# Design review: a minibinder for an archaeal nucleotidyltransferase domain-containing protein

The target is a nucleotidyltransferase domain-containing protein from Archaea.

Target sequence: MELEECGKLGRIQPEYVDLLREYCSAMERHFAGDLISICVFGSVARGESEPSSDIDVMVVAENLPQDAGERTRSTNYIHEALKKTDARARLKSLGRSTLISDIFLTPQEVQRHPPILIDMVEDAVILYDRGGFIRKVLTNLKEKLEKMGARRISTKRGYLWILKPNIKPSEVVEV

Starting binder design, 76 residues: MSFLLVLRWRDRRTGRELVEAPVLTVDSEEDLRRAAAILDSDDFDFDSADDAADAIARELGIEYSRAGDGRYRAPQ

Folding the sequences together gives this model.
């Protein structure tokens, strides 16, 4: 099943679901056995999207080109094909942006804990997850942040994450 | 008391902002509130997380650094 059970959809506004199903199917065909995980994050994952909001997606896959631009170019045909779907037309007819802003990371890159993962610990919706890869990564990161006493301050432009009070000079906080 | 802060931008502008983040240290709860207020302020027209970090750094008289590998260090 390309999407996980209804609980994952509880935050996603329903108008996005059909397009995201088409997207996941296309990515599964493209990557086949190399596909590891697909997550939605950002305002759509929070159920807070505005009409102009992008649909923010992270795809984890093996054997990606090293060059980030090539990752985008090699999957552009999927975005072009999605423009022709009824799901995209329905979302557009509701006055919503249909732009999927995806980023492609290898499992090794994910395991270096780039900051995007901090955005996802509270809000991400997992659409596909081979062997629980991203679920385990995000669960472990969330537990680490909680044990450190990390918290975030939400503002209208972003989050100010307080990773650690009482930081000492030269101290390195590893998340 | 010093707080280690990581700024995460809500409206992503570049892939760099997804995989790197500004890192700041503030020395008081008051400066923490000031940093948050700058992010909420209508007085700034930020185009990016870097613009926001620049503004906070300027207003508070501090520096910021960047991190992208899960290792966060106070700026020098």
């Amino acid at each position: 099943m390309e999407l996980e059970e209804c609980g994952k959809l509880g935050r996603i506004q329903p108008e996005y679901v059909d397009l995201l199903r088409e997207y996941c199917s296309a990515m599964e065909r493209h990557f086949a056995g190399d596909l590891i995980s697909i997550c939605v994050f950002g305002s759509v994952a929070r159920g807070e999207s505005e009409p102009s909001s992008d649909i923010d997606v992270m795809v984890v896959a093996e054997n990606l080109p090293q060059d980030a631009g090539e990752r985008t170019r090699s999957t552009n045909y999927i975005h072009e094909a999605l423009k022709k779907t009824d799901a995209r037309a329905r979302l557009k007819s509701l006055g919503r942006s249909t732009l999927i802003s995806d980023i492609f990371l290898t499992p090794q890159e994910v395991q270096r804990h780039p900051p995007i993962l901090i955005d996802m610990v509270e809000d991400a919706v997992i659409l596909y997850d081979r062997g629980g890869f991203i679920r385990k990564v995000l669960t472990n990161l969330k537990e680490k942040l909680e044990k450190m006493g990390a918290r975030r301050i939400s503002t209208k432009r972003g989050y100010l994450w307080i990773l650690k009070p009482n930081i000492k000079p030269s101290e390195v906080v590893e998340v | 008391m010093s707080f280690l802060l990581v700024l995460r931008w809500r409206d992503r502008r570049t892939g760099r902002e997804l995989v790197e983040a500004p890192v700041l240290t503030v020395d008081s709860e008051e400066d923490l509130r000031r940093a948050a207020a700058i992010l909420d302020s209508d007085d700034f027209d930020f185009d990016s997380a870097d613009d926001a970090a620049d503004a906070i750094a300027r207003e508070l008289g501090i520096e910021y650094s960047r991190a992208g590998d899960g290792r966060y260090r106070a700026p020098q």

Structures and outcomes alike are computed, not measured: each effect comes from comparing how a structure prediction model scores the interfaces, and whether any of these designs really binds is unknown.

Candidate 1 carries two mutations, L4F on the binder's first strand and A52L on its third helix. Relative to the running best, which here is the starting design, predicted binding deteriorates. In the running best, binder Leu4 pairs through its backbone with target Leu163 and Lys164, while its side chain rests on target Ile167 and Val173. Phe4 loses all of that and leans on target Ile162 instead. Residue 52 has no steady target contact before or after. Nearby, binder Met1, Ser2 and Phe3 also lose contacts. The larger Phe side chain probably fits this spot poorly, but the two mutations are not separated. The starting design remains the running best.

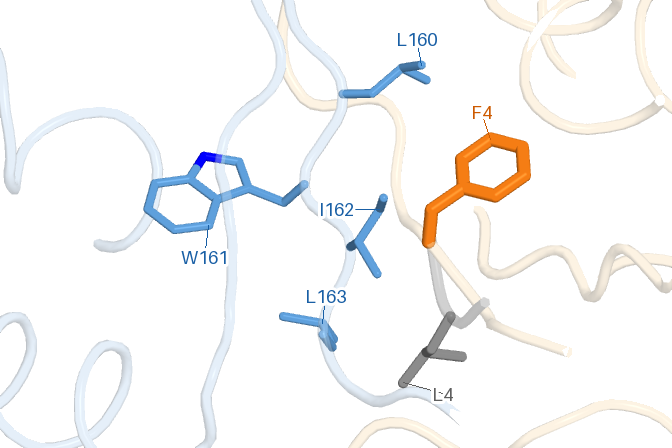
Close-up of L4F, with the old side chain in gray, the new one in orange and target residues Leu160, Trp161, Ile162 and Leu163 in blue. Dashes in these pictures mark polar contacts in a single prediction; the text follows the consensus of the predictions, so the two can differ.

Candidate 2 pairs L4Y on the first strand with R10L in the loop just after it. Taken together, these mutations may well bind the target much less tightly than the running best, according to the prediction. Tyr4 keeps the backbone pairing and the contacts with target Ile167 and Val173, and adds target Leu163. Residue 10 changes more. Arg10 forms a salt bridge with target Glu48 and hydrogen bonds with target Ser154, Tyr159 and the backbone of Thr155, although it also sits near the like charge of target Arg46. Leu10 keeps only the backbone pairing with target Arg157 and nonpolar contact around Arg157, Gly158 and Tyr159. An uncharged side chain cannot replace the salt bridge, which probably contributes to the large drop, though L4Y may share the blame. The running best does not change.

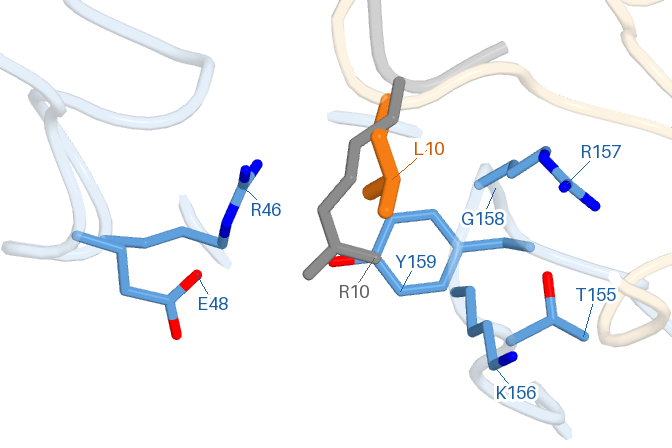
Close-up of R10L, with target residues Arg46, Glu48, Thr155, Lys156, Arg157, Gly158 and Tyr159.

Candidate 3 returns to L4F, this time with A35I on the second helix. This is the target bound by a double variant that is predicted to associate far less readily than the running best. Here Phe4 stays closer to the original arrangement: it holds the backbone pairing with target Leu163 but not Lys164, and touches target Leu163, Ile167 and Val173. Residue 35 only grazes target Leu160, as Ala or as Ile. Binder Ser2 loses its pairing with target Ile167, and Phe3 loses target Pro165. These losses fit a disturbed strand end, but they do not show which mutation is responsible or why the drop is so large. The starting design still leads.

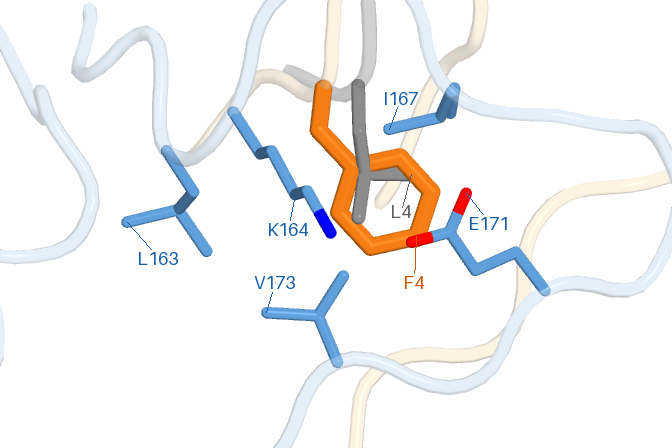
Close-up of L4F, with target residues Leu163, Lys164, Ile167, Glu171 and Val173.

Candidate 4 makes one mutation, I38V, on the second helix. Relative to the running best, predicted binding persists essentially unchanged. Ile38 sits at the edge of the interface and makes only marginal contact with target Arg157, and Val38 does the same. Both side chains are nonpolar and differ little in size, so a small effect is unsurprising. Elsewhere, binder Arg73 picks up a hydrogen bond to the backbone of target Ser170, with no visible benefit in the prediction. The mutation is not carried forward.

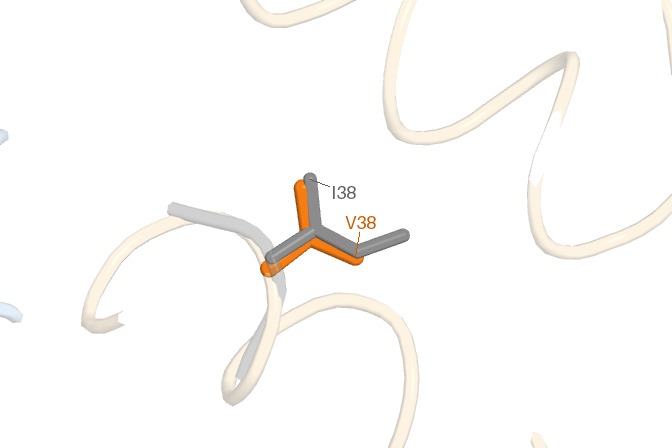
Close-up of I38V, where no target residue is close enough to be drawn.

Candidate 5 combines F3R on the first strand with A21Q on the second. Taken together, they may well bind the target less tightly than the running best, as modelled. Both positions keep their listed neighbors: residue 3 still lies against target Pro165, and residue 21 against target Pro115. The losses are elsewhere. Binder Arg10 gives up its hydrogen bonds to target Ser154 and the backbone of Thr155, and binder Leu18 leaves target Phe41. Putting a charge where an aromatic ring met a nonpolar proline is a plausible cost, but A21Q cannot be excluded. The starting design stays in front.

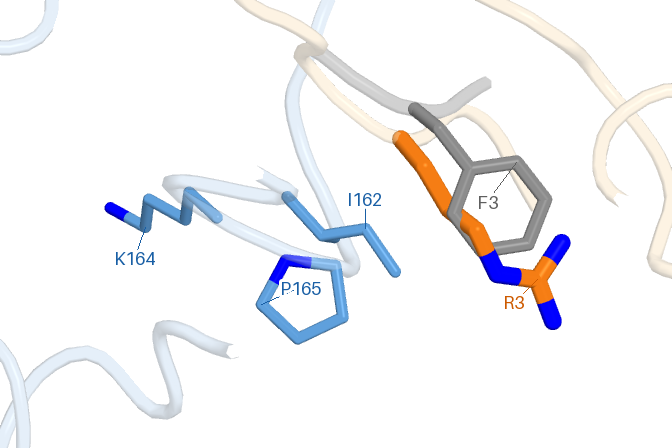
Close-up of F3R, with target residues Ile162, Lys164 and Pro165.

Candidate 6 tests W9Y, at the end of the first strand. This is the target bound by a variant that is predicted to associate about as readily as the running best. Trp9 lies against target Arg157, and Tyr9 does too. Both are aromatic, which probably explains why the smaller ring is tolerated. Binder Arg8 also gains contact with target Tyr159, and binder Leu39 with Arg157, without a clear predicted gain. The running best keeps Trp9.

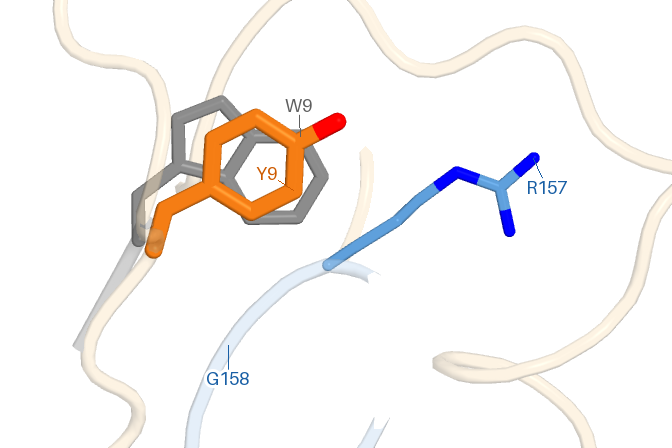
Close-up of W9Y, with target residues Arg157 and Gly158.

Candidate 7 tests V19Y, on the binder's first helix. Relative to the running best, binding is predicted to persist at about the same level. Val19 touches target Pro114, whereas Tyr19 reaches target Leu105 and leaves the proline. The change comes with losses: binder Arg10 drops its hydrogen bond to target Ser154, Leu18 drops Phe41, and Gly70 loses its backbone pairing with target His113. The new nonpolar contact may be offset by these losses. Val19 stays in the running best.

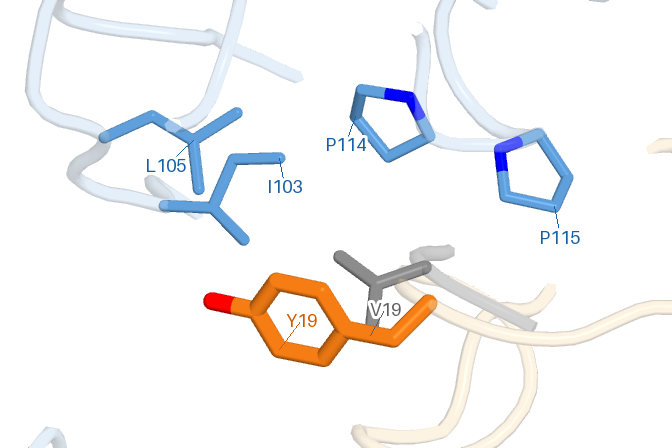
Close-up of V19Y, with target residues Ile103, Leu105, Pro114 and Pro115.

Candidate 8 isolates position 4 with L4K. Taken alone, the L4K variant may well bind the target less tightly than the running best, by prediction. The contacts look respectable. Lys4 keeps one backbone pairing, with target Leu163, still lies against target Ile167 and Val173, and its side chain adds hydrogen bonds to the backbone of target Pro169 and Glu171. It loses the pairing with target Lys164, and binder Phe3 loses Pro165. A likely reason for the drop is that a charged side chain suits the nonpolar surroundings of Ile167 and Val173 less well than Leu does. The starting design is retained.

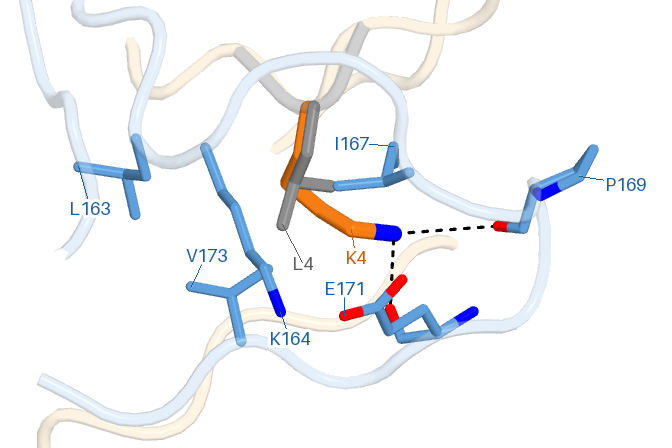
Close-up of L4K, with target residues Leu163, Lys164, Ile167, Pro169, Glu171 and Val173.

Candidate 9 tries L4M at the same position. This is the target bound by a variant that is predicted to associate about as readily as the running best. Met4 reproduces every contact of Leu4: backbone pairing with target Leu163 and Lys164, and side-chain contact with Ile167 and Val173. Met is also nonpolar and similar in size, which fits the unchanged result. Binder Gly70 gains a backbone pairing with target Arg112. The running best keeps Leu4.

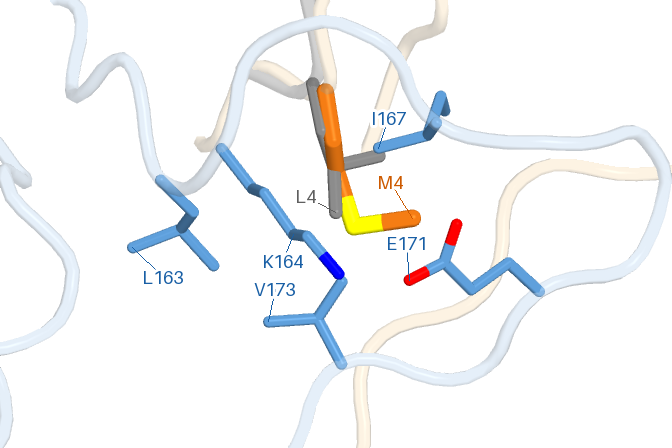
Close-up of L4M, with target residues Leu163, Lys164, Ile167, Glu171 and Val173.

Candidate 10 makes the mutation R71K, on the binder's fourth strand. Relative to the running best, predicted binding persists more or less unchanged. Binder Arg71 touches target Val172 and Glu174 and forms a salt bridge with Glu174. Lys71 keeps contact with Glu174, but the salt bridge and the Val172 contact are no longer seen. Lys still places a positive charge near the acidic residue, which may be enough. Arg71 remains in the running best.

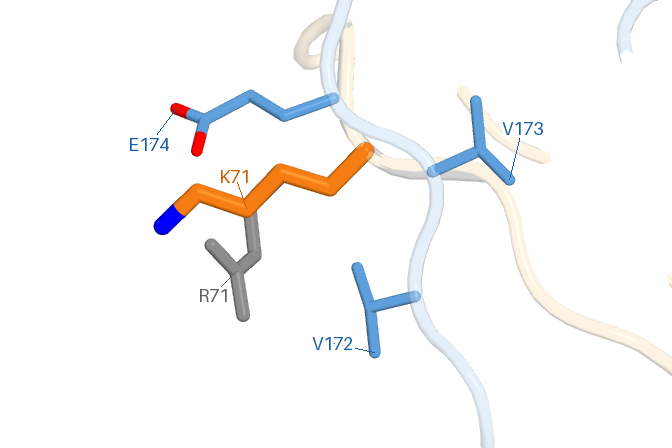
Close-up of R71K, with target residues Val172, Val173 and Glu174.

Candidate 11 joins R71K to D42N, in the loop after the second helix. Taken together, the two may well bind the target about as tightly as the running best, in the model's view. Asp42 forms a salt bridge with target Lys156, and Asn42 replaces it with a hydrogen bond to the same lysine. Lys71 behaves as it does in the previous candidate, which is already neutral, so D42N also appears tolerable. Asn is still polar, which probably lets it partner with the lysine. Neither mutation is kept.

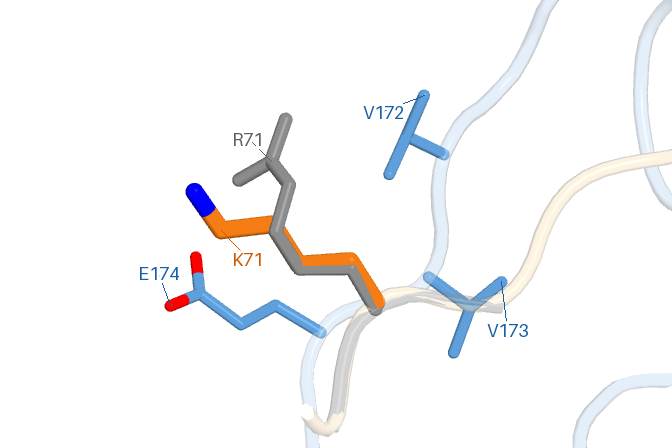
Close-up of R71K, with target residues Val172, Val173 and Glu174.

Candidate 12 is D40E, near the end of the second helix. This is the target bound by a variant that is predicted to associate about as readily as the running best. Asp40 touches target Thr155, and its side chain hydrogen-bonds to the backbone of target Lys156, while its own backbone also bonds to Lys156. Glu40 keeps all of this and adds side-chain contact with Lys156. The negative charge is preserved, consistent with the flat outcome. Asp40 stays.

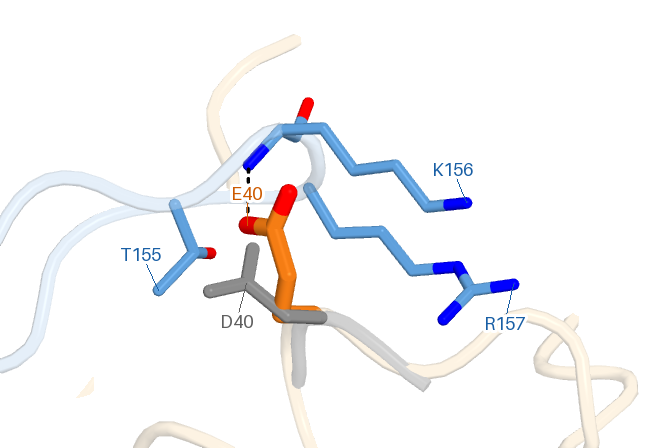
Close-up of D40E, with target residues Thr155, Lys156 and Arg157.

Candidate 13 combines V6D, in the middle of the first strand, with R71K. Relative to the running best, binding is predicted to deteriorate badly. Asp6 keeps the backbone pairing with target Trp161 and stays against target Leu163, just as Val6 does, and Lys71 here retains the salt bridge with target Glu174. Since R71K alone is neutral, V6D is the likely culprit: a negative charge is a poor partner for nonpolar Leu163. The contact pattern alone would not reveal this. The starting design is still the running best.

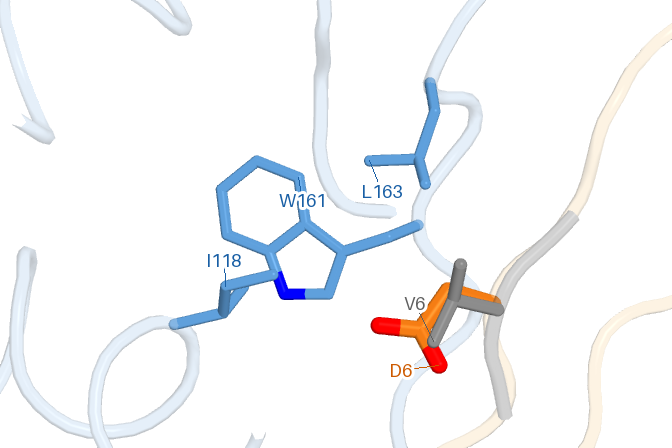
Close-up of V6D, with target residues Ile118, Trp161 and Leu163.

Candidate 14 revisits the first helix with V19L. Taken alone, the V19L variant may well bind the target more tightly than the running best, according to the prediction. Val19 touches only target Pro114. Leu19 keeps that contact and adds target Ile103 and Leu105. The larger nonpolar side chain probably covers more of this greasy patch, whereas the bulkier, partly polar Tyr19 reaches Leu105 but gives up the proline. V19L is carried forward and defines a new running best.

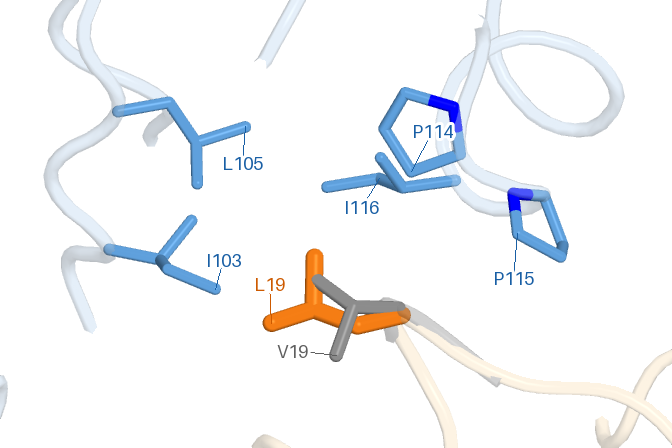
Close-up of V19L, with target residues Ile103, Leu105, Pro114, Pro115 and Ile116.

Candidate 15 adds L18A, next to the newly adopted Leu19. This is the target bound by a variant that is predicted to associate about as readily as the running best. Leu18 touches target Phe41, Ile103 and Ile116 and pairs with Ile116 through its backbone. Ala18 keeps the pairing and the Ile116 contact but loses the other two. Binder Arg10 also loses its hydrogen bond to target Tyr159, and Leu19 loses Pro114. The contacts suggest a penalty that the prediction does not show, and nothing here explains why. Leu18 remains.

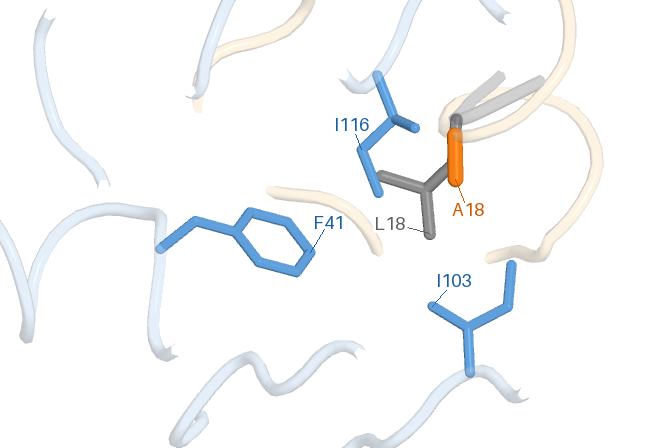
Close-up of L18A, with target residues Phe41, Ile103 and Ile116.

Candidate 16 adds F46L, in the loop that follows the second helix. Relative to the running best, predicted binding improves. Phe46 lies against target Arg157, and so does Leu46, so the local contact hardly changes. Elsewhere, binder Leu7 gains contact with target Leu160 while Arg8 loses Trp161. These small exchanges do not account for the gain. F46L joins V19L in the running best.

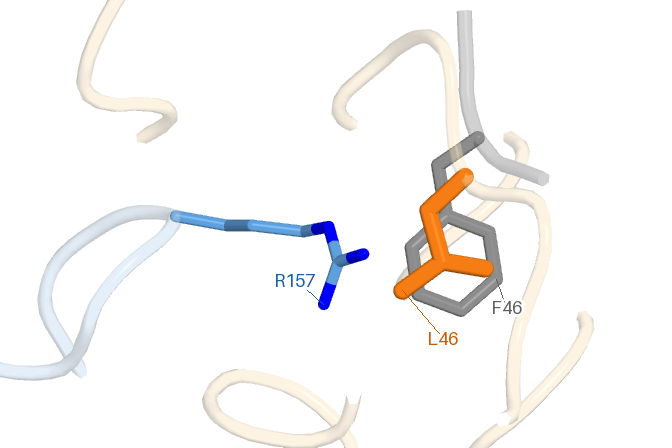
Close-up of F46L, with target residue Arg157.

Candidate 17 adds R12P, in the loop after the first strand, and G15R, at the start of the first helix. Taken together, they may well bind the target more tightly than the running best, as predicted. Arg12 forms a salt bridge with target Asp119, which Pro12 gives up without finding a steady contact of its own. Gly15 touches nothing, while Arg15 lies against target Ala68, though near the like charge of target Arg71. Binder Arg73 gains contact with target Ser170, and binder Arg71 loses its salt bridge with target Glu174. Arg15 brings a side chain where Gly has none, which may help, but the gain cannot be divided between the two mutations. Both are carried forward.

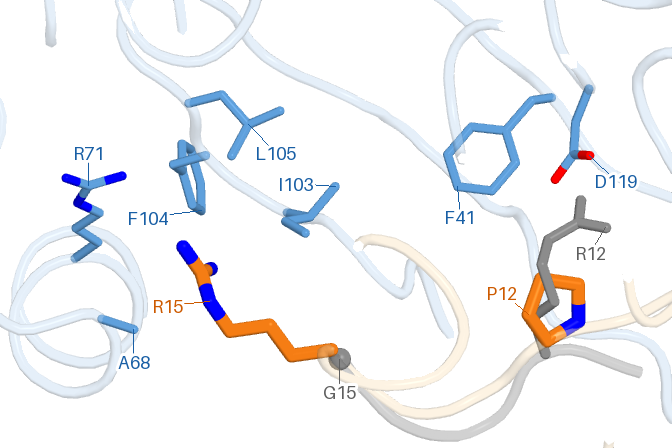
Close-up of R12P and G15R, with target residues Phe41, Ala68, Arg71, Ile103, Phe104, Leu105 and Asp119.

The overall best is therefore the starting design with V19L, F46L, R12P and G15R, predicted to bind far better than the start.

Final binder design: MSFLLVLRWRDPRTRRELLEAPVLTVDSEEDLRRAAAILDSDDFDLDSADDAADAIARELGIEYSRAGDGRYRAPQ

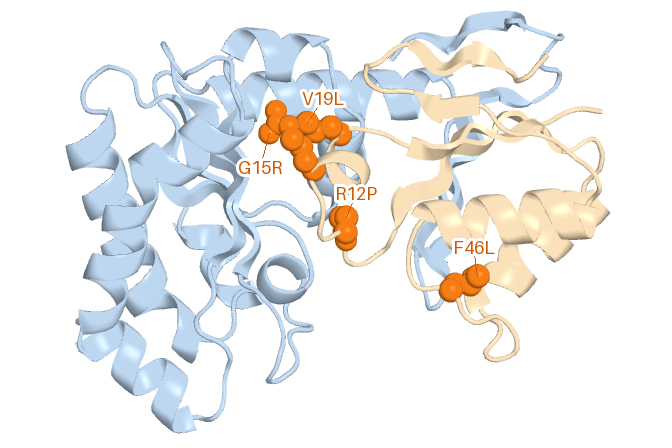
The whole final complex, with the target in pale blue, the binder in pale orange and the side chains that differ from the start as orange spheres.

What this target wants, as far as the predictions go, is first a well-seated binder strand. Binder residues 4, 6, 8 and 10 pair through their backbones with the target strand running from Arg157 to Lys164. Position 4 favors a nonpolar, unbranched-to-moderate side chain such as Leu or Met against target Ile167 and Val173. Lys is disfavored there on its own evidence; Phe and Tyr appear only in losing pairs, so they are suspect rather than excluded. Position 6 favors a nonpolar residue such as Val beside target Leu163, and Asp is best avoided. At position 3, Phe looks safer than Arg against target Pro165, with the doubt that A21Q came along.

At the strand's far end, the predictions favor keeping Arg10 for target Glu48, although its removal was tested only alongside L4Y. Position 9 accepts Trp or Tyr over target Arg157.

The first helix offers the clearest lesson. Position 19 favors Leu, which fills the nonpolar patch of target Ile103, Leu105 and Pro114 better than Val or Tyr. Position 18 tolerates Ala, so its contacts seem to matter less than they appear to. Pro12 with Arg15 is favored as a pair, not as two separate lessons.

Around target Lys156 and Arg157, an acid at position 40 and either Asp or Asn at position 42 seem acceptable, and Leu is favored over Phe at position 46 for reasons the contacts leave open. Facing target Glu174, position 71 accepts either Arg or Lys. The broad caution is to keep charge away from the nonpolar middle of the first strand, and not to trust a preserved contact as proof that a mutation is harmless.